The starting design was a nanobody of 125 residues that met its target, the bacterial ribonuclease VapC, through all three CDR loops.

Target sequence: MIGLDTNVLVRFLVEDDPDQGRAARALFDRLTEADPGFLSREVMIETVWVLERAYRFDRAQISGALSGLLDAAELVIEAGEDIALALERYRKGGPGMADHMIRIAADRAGCDTVYTFDRKAAAQGDMTLLT

Starting nanobody: QVQLVETGGGLVQAGGSLRLSCAASGRFISLWPMAWFRQAPGTEREFVALIDNIGNPDYADSVKGRFVISRDNDKNMAYLQMNSLKSEDTAIYYCGAKGGLIIGGLRGPEDYDYWGQGTQVTVSS

Modelled complex:
Amino acid sequence: MIGLDTNVLVRFLVEDDPDQGRAARALFDRLTEADPGFLSREVMIETVWVLERAYRFDRAQISGALSGLLDAAELVIEAGEDIALALERYRKGGPGMADHMIRIAADRAGCDTVYTFDRKAAAQGDMTLLT
Amino acid sequence: QVQLVETGGGLVQAGGSLRLSCAASGRFISLWPMAWFRQAPGTEREFVALIDNIGNPDYADSVKGRFVISRDNDKNMAYLQMNSLKSEDTAIYYCGAKGGLIIGGLRGPEDYDYWGQGTQVTVSS
């Protein structure tokens, strides 16, 4: 099992660098269910940010692509159920992917609330505004 | 190693219907846009329809309202339902797939990285 960094995943998803894109596709072609690639939750969160901010994809395009990765037998995605839930919430709106993941992680730890200075996260991310 | 195989072509009378299928065998094909193109003798390959990774379709003006593109990502299939067929729809129909999310151009044959061998559709009067 091999770990995949954000820039490798981005080159696989986005055809904007022919040499790195070819290398990323060759690496993904070698993955199997018996010898998979690993994507951490940090890589998944950062990939959403890169696709949104650097490449200007909309939330539906991003969520669709990353949900497709969740279905791949050749990939092991850390906290895949939580990532799937976060992608669903992210697609519907509210704060960014990272804020959805923070709220979900807090739920798993049994937190009563998550404090934030971010008014959008408080209003739409089920967090408590700290004043 | 993406392979695309078209089926469902054949001979049909004008006004009839056909459903083309494109079976994709390859890794991560569900992440990419897929399209149908067609080529009649003595012409260039012509855009017919595309469907993006989340199911949004786009059509050439000449087929709008008559053709419906769809995909089934669980089965790695794309479909083209062709209704109200005309003699000018006679062509070899090709399934194409893009190898990434760059959405600069999707209507040109040069925008697609993988192609099937094509299936013949013949519309008789």
């Amino acid at each position: 099992m091999i770990g995949l960094d954000t820039n490798v995943l981005v080159r696989f998803l986005v055809e904007d660098d022919p040499d790195q894109g070819r290398a990323a596709r060759a690496l993904f072609d070698r993955l199997t269910e018996a010898d998979p690639g690993f994507l951490s939750r940090e890589v998944m969160i950062e990939t959403v940010w890169v696709l949104e901010r650097a490449y200007r994809f909309d939330r539906a395009q991003i969520s669709g692509a990353l949900s497709g990765l969740l279905d791949a037998a050749e990939l092991v995605i850390e906290a895949g159920e939580d990532i799937a839930l976060a992608l669903e919430r992210y697609r519907k709106g509210g704060p960014g992917m990272a804020d959805h993941m923070i709220r979900i992680a807090a739920d798993r730890a049994g937190c009563d609330t998550v404090y934030t200075f971010d008014r959008k996260a408080a209003a739409q991310g089920d967090m408590t505004l700290l004043t | 190693q993406v392979q695309l195989v078209e089926t469902g072509g054949g001979l049909v009378q004008a006004g009839g219907s056909l459903r083309l299928s494109c079976a994709a065998s390859g890794r991560f094909i569900s992440l990419w846009p897929m399209a149908w193109f067609r080529q009649a003798p003595g012409t260039e390959r012509e855009f017919v329809a595309l469907i993006d990774n989340i199911g949004n379709p786009d059509y050439a003006d000449s087929v709008k309202g008559r053709f419906v593109i769809s995909r089934d990502n669980d089965k790695n299939m794309a479909y083209l339902q062709m209704n109200s067929l005309k003699s000018e729809d006679t062509a070899i129909y090709y399934c194409g797939a893009k190898g990434g999310l760059i959405i600069g151009g999707l209507r040109g044959p040069e925008d697609y990285d993988y192609w099937g061998q094509g299936t013949q559709v013949t519309v008789s009067s």

Numbering runs sequentially along each chain and follows no antibody scheme. All structures and binding outcomes were predicted by computer, and none was measured at the bench.

In CDR1, the binder's Phe28 lay among the target's Phe12, Phe28, Ala72 and Leu75, Leu31 covered Ala65 and Gly68, and Trp32 met Phe12 and Leu13. Arg27 paired with the target's Glu74 and hydrogen-bonded to its backbone. Ile54 of CDR2 touched the target's Ala60. In CDR3, Leu101 made a main-chain hydrogen bond with the target's Leu13 and, like Ile103, leaned against its Phe57. This design was the first baseline, replaced whenever a variant outperformed it.

For the binder carrying F28G and L31G, predicted association with the target was disfavored relative to the baseline. No reliable placement emerged. Both side chains had covered nonpolar target surface, and glycine presumably left it bare, although their separate contributions could not be resolved.

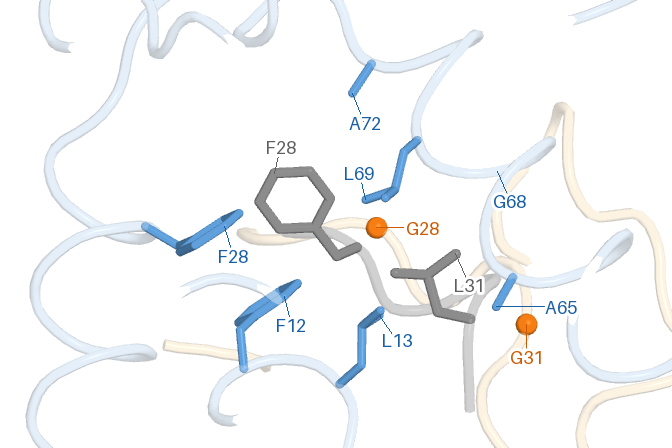
F28G and L31G overlaid on the earlier pose near the target's Phe12, Phe28 and Gly68, with old side chains gray, new ones orange and target residues blue. Each close-up shows one of several predicted models, with close polar atoms joined by dashes; the description keeps to bonds found in a majority of the models.

The L101Y variant was predicted to bind worse. Leucine had combined a backbone bond to the target's Leu13 with contact to Phe57, whereas the tyrosine variant could not be positioned with confidence. A larger, rigid ring with a polar tip may have suited this site poorly.

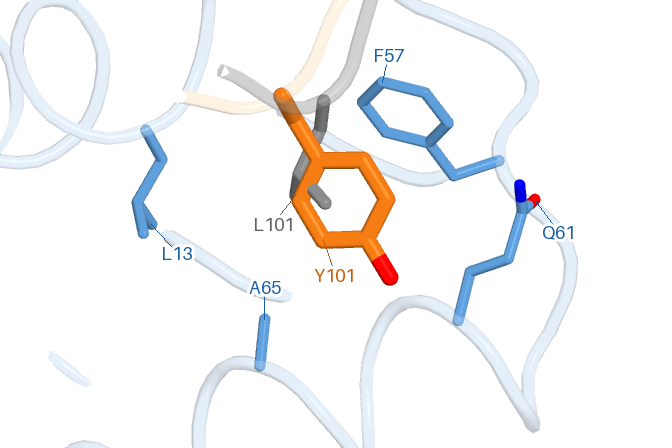
L101Y beside the target's Leu13, Phe57 and Gln61.

When the binder took on I102Y, its modelled engagement was enhanced. Isoleucine had rested against the target's Glu15; tyrosine lay against Gln61 and hydrogen-bonded to it through the backbone. Neighboring Leu101 gained the target's Leu51 and Gln61, while Leu31, Trp32 and Ile54 gave up some contact. The benefit probably came from a reseated CDR3, and this variant became the baseline.

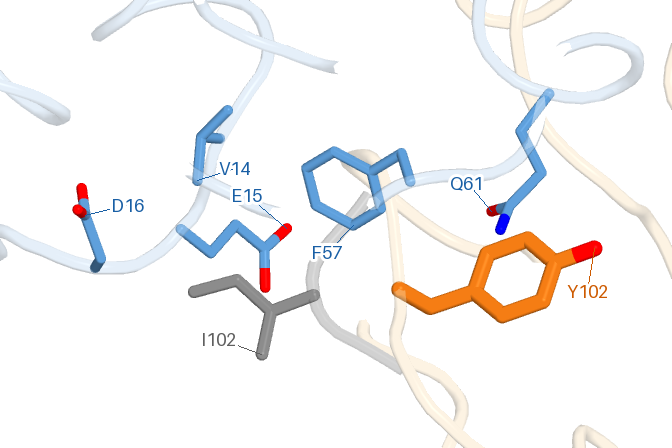
I102Y with the target's Glu15, Phe57 and Gln61.

Introducing L101G brought a large decline in predicted binding, and the binding geometry became uncertain. Glycine could in principle still bond to the target's Leu13, but offered no side chain to Leu51, Phe57 or Gln61. Together with the tyrosine result, this suggested a need for a medium-sized aliphatic group.

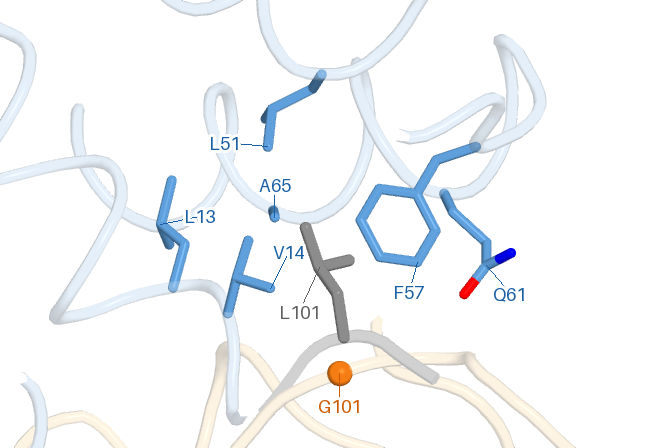
L101G overlaid on the earlier pose near the target's Leu13, Leu51 and Phe57.

With S30R and I103R, computed association was favored over the baseline. The binder's Ser30 had lacked a stable partner, whereas arginine formed a salt bridge with the target's Glu74. Arg103 kept isoleucine's contact with the target's Phe57 and added a hydrogen bond to the Tyr55 backbone, as its long stem and polar tip allow. Either change could have supplied the gain, and both were carried forward.

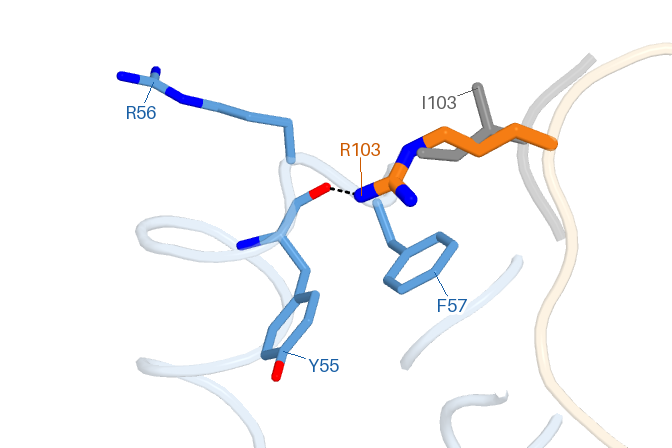
I103R beside the target's Tyr55, Arg56 and Phe57.

The G100P variant was expected to bind less well. Glycine's backbone had hydrogen-bonded to the target's Glu15. Proline, which has no amide hydrogen and stiffens the chain, lost that bond and touched Leu13 instead, while the binder's Trp32 lost Leu13 and Ala65. The loop may have depended on glycine's small size and flexibility.

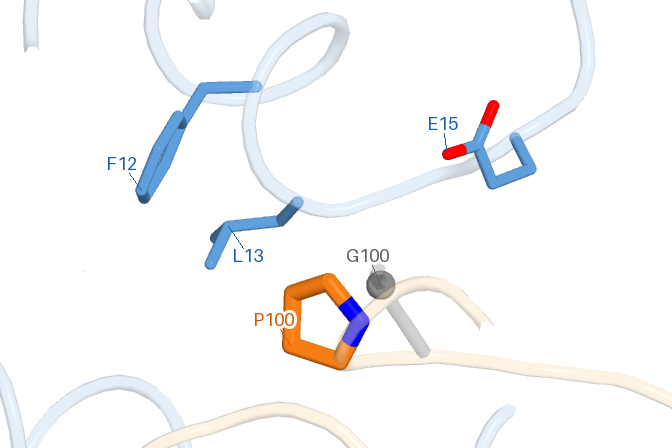
G100P near the target's Phe12, Leu13 and Glu15.

Once the binder took on F28L and L31S, its predicted engagement was severely impaired, with no dependable arrangement of the complex. The original residues had shared the target's Phe12 and covered the surface around Gly68, Ala72 and Leu75. Shrinking one and making the other small and polar likely weakened this hydrophobic patch.

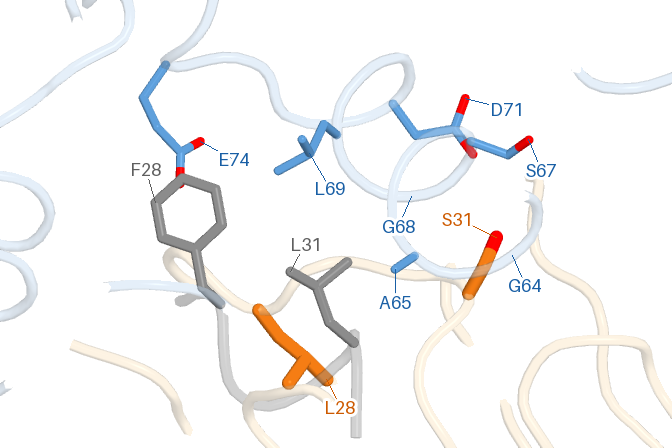
F28L and L31S with the target's Ala65, Gly68 and Leu69.

Introducing L31F and N53T produced a steep fall in computed binding. Phenylalanine kept leucine's contacts with the target's Phe12 and Gly68 and added Leu69 and Ala72, while position 53 only grazed Gly64 before and after. The binder's Trp32 lost Ala65, but the contacts did not explain so large a decline.

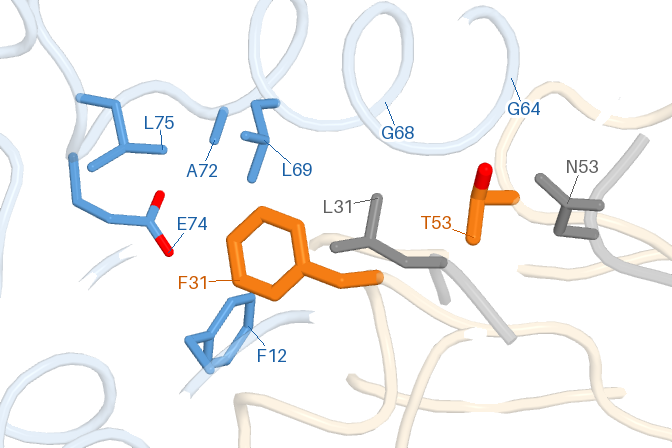
L31F and N53T near the target's Phe12, Gly64, Gly68 and Leu69.

For the binder carrying G100E, modelled association was strongly disfavored, and no trustworthy placement was found. Glutamate put a negative charge where glycine had bonded to the target's Glu15, inviting repulsion. Since uncharged proline had also done worse, charge may have compounded a more general intolerance of side chains here.

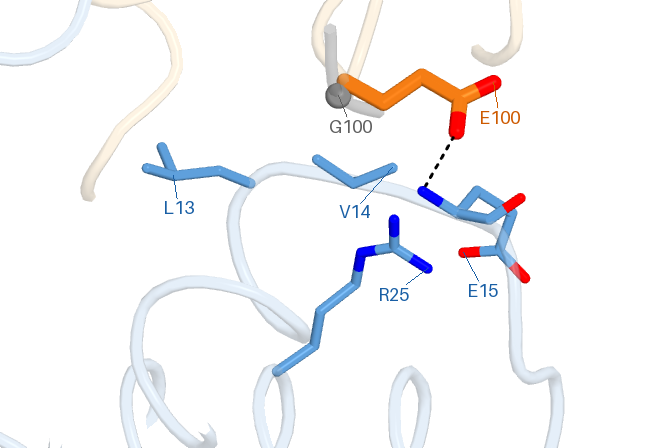
G100E with the target's Leu13, Glu15 and Arg25.

The variant with L31S and Y114V was predicted to bind much worse and had no well-defined position on the target. Serine could hardly replace leucine against the target's Phe12 and Gly68, and valine could not reproduce tyrosine's hydrogen bond to Arg25. Both serine-containing variants had fared badly, but each carried a second change.

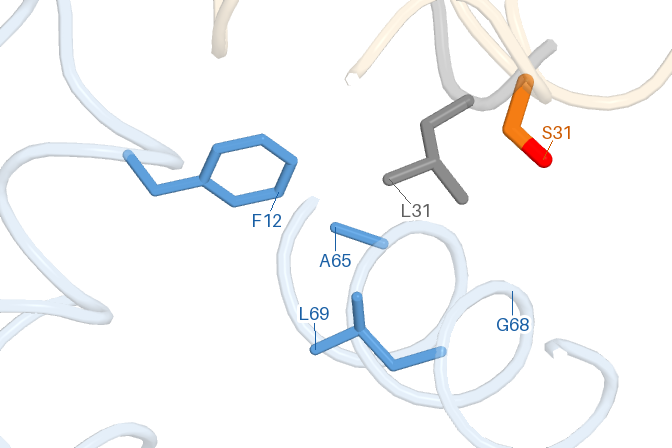
L31S overlaid on the earlier pose near the target's Phe12, Ala65 and Gly68.

When the binder took on L101R and Y102R, its expected engagement was greatly impaired. The model could not settle on a complex in place of the one in which leucine met the target's Leu51 and Phe57 and Tyr102 bonded to Gln61. Burying a charge at 101 was a plausible cause, though the change at 102 may have contributed.

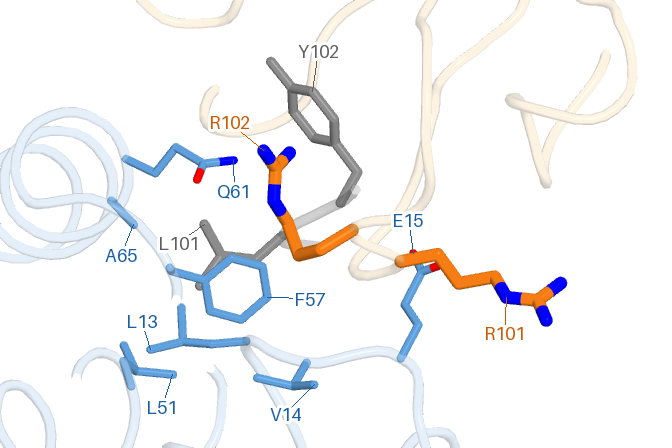
L101R and Y102R overlaid on the earlier pose near the target's Leu51, Phe57 and Gln61.

Introducing R27K and G99H gave a large improvement in predicted binding. Lysine kept arginine's hydrogen bonds to the backbone of the target's Asp29 and Leu31, but it and the binder's Arg30 no longer formed salt bridges with Glu74. Gly99 had offered only a backbone bond to the target's Glu15. Histidine bonded to both Glu15 and the Phe12 backbone, and lay against Phe12, Glu15 and Arg25. Its polar ring seemed well matched to this mixed surface, although neither change was tested alone. Both entered the baseline.

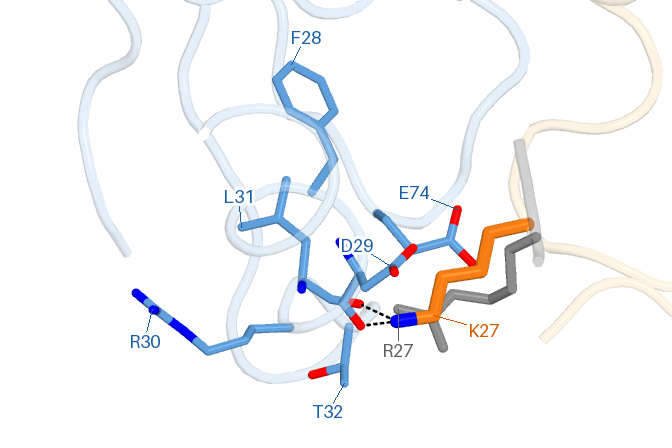
R27K beside the target's Asp29, Leu31 and Glu74.

With D113K and Y114F, computed association was heavily disfavored relative to the baseline. Aspartate had only brushed the target's Arg25; lysine gained a salt bridge to Glu15 but brought its positive charge close to Arg25. Phenylalanine, lacking tyrosine's hydroxyl, lost the hydrogen bond to that same arginine. Repulsion, the missing bond or both probably outweighed the new ion pair.

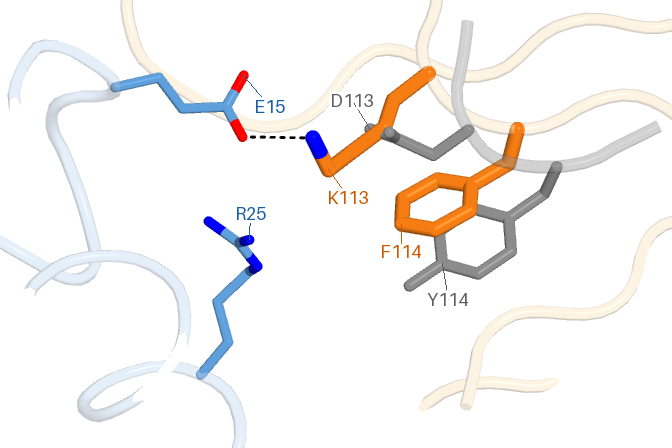
D113K and Y114F with the target's Glu15 and Arg25.

The variant with K27R and H99L was predicted to bind far worse. Arginine recovered the salt bridge to the target's Glu74 but lost the bond to the Asp29 backbone. Leucine merely skimmed Glu15, giving up histidine's hydrogen bonds and its contact with Phe12 and Arg25. This was consistent with an important role for His99, without isolating it.

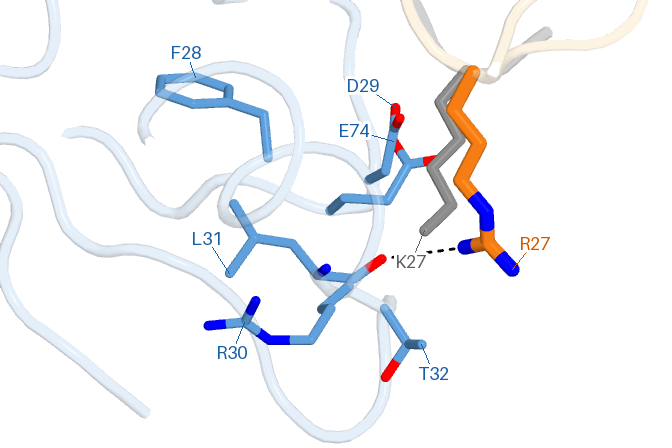
K27R near the target's Asp29, Leu31 and Glu74.

When the binder took on K27R and F28W, its modelled engagement was impaired. Arginine again paired with the target's Glu74, but lysine's backbone bonds were lost. Tryptophan retained phenylalanine's partners, reached Glu74 and bonded to the backbone of the target's Phe28. Meanwhile the binder's Arg30, Leu31 and Trp32 each lost contact, hinting that CDR1 had shifted unfavorably despite gains elsewhere.

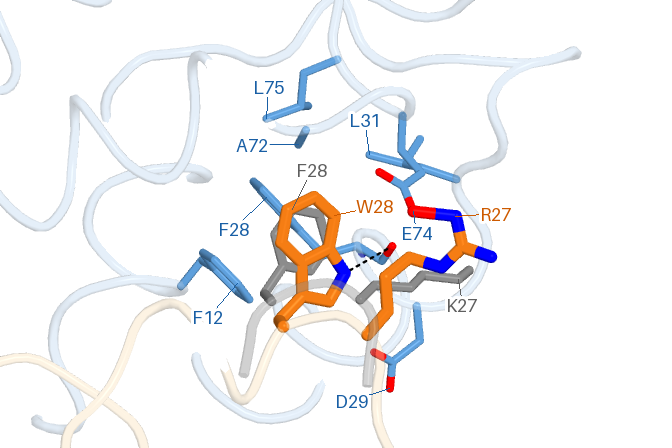
K27R and F28W among the target's Phe12, Phe28, Glu74 and Leu75.

Introducing I54H and R103V led to a sharp decline in predicted binding. Histidine touched the target's Gly64 in place of isoleucine's partners, Ala60 and Gln61. Valine kept Phe57 but lost arginine's contact with Val14 and Tyr55, presumably for lack of reach. Either loss could have been responsible.

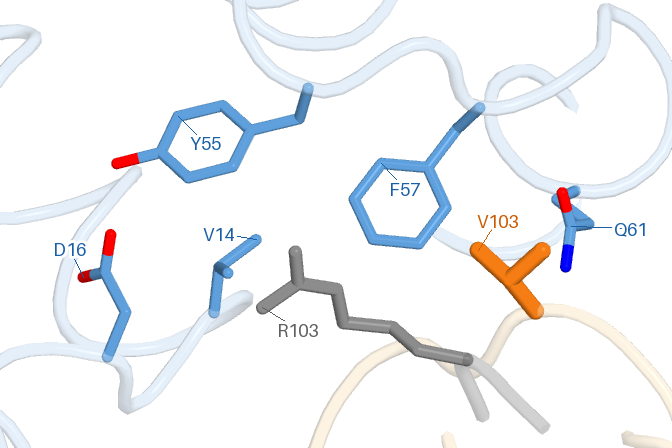
R103V beside the target's Val14, Tyr55 and Phe57.

The best design overall carried R27K, S30R, G99H, I102Y and I103R. It had a confidently modelled interface and was predicted to bind far better than the starting nanobody.

Final sequence: QVQLVETGGGLVQAGGSLRLSCAASGKFIRLWPMAWFRQAPGTEREFVALIDNIGNPDYADSVKGRFVISRDNDKNMAYLQMNSLKSEDTAIYYCGAKHGLYRGGLRGPEDYDYWGQGTQVTVSS

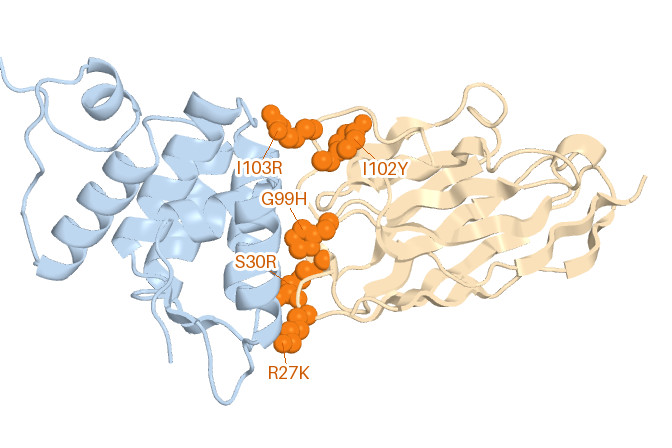
The final complex, with the target pale blue, the binder pale orange and the side chains that differ from the start as orange spheres.

The predictions favored a binder that covered two largely nonpolar patches with side chains of fitting size. Phe28, Leu31 and Trp32 served the surface around the target's Phe12, Gly68 and Leu75, while Leu101 joined the Leu13 backbone and lay against Phe57. Single changes supported leucine at 101, glycine at 100 and tyrosine at 102.

Around these patches, paired changes pointed to polar groups with the right reach: histidine at 99 for the target's Phe12, Glu15 and Arg25, tyrosine at 114 for Arg25, and arginine at 103 for Val14, Tyr55 and Phe57. Lysine at 27 bonded to the target backbone, arginine at 30 rested by Gly68 and Asp71, and isoleucine at 54 met Ala60 and Gln61. The predictions argued against shrinking or enlarging the hydrophobic anchors, replacing Gly100, or placing positive charge beside the target's Arg25. Extra contacts or a new salt bridge did not by themselves signal better predicted binding.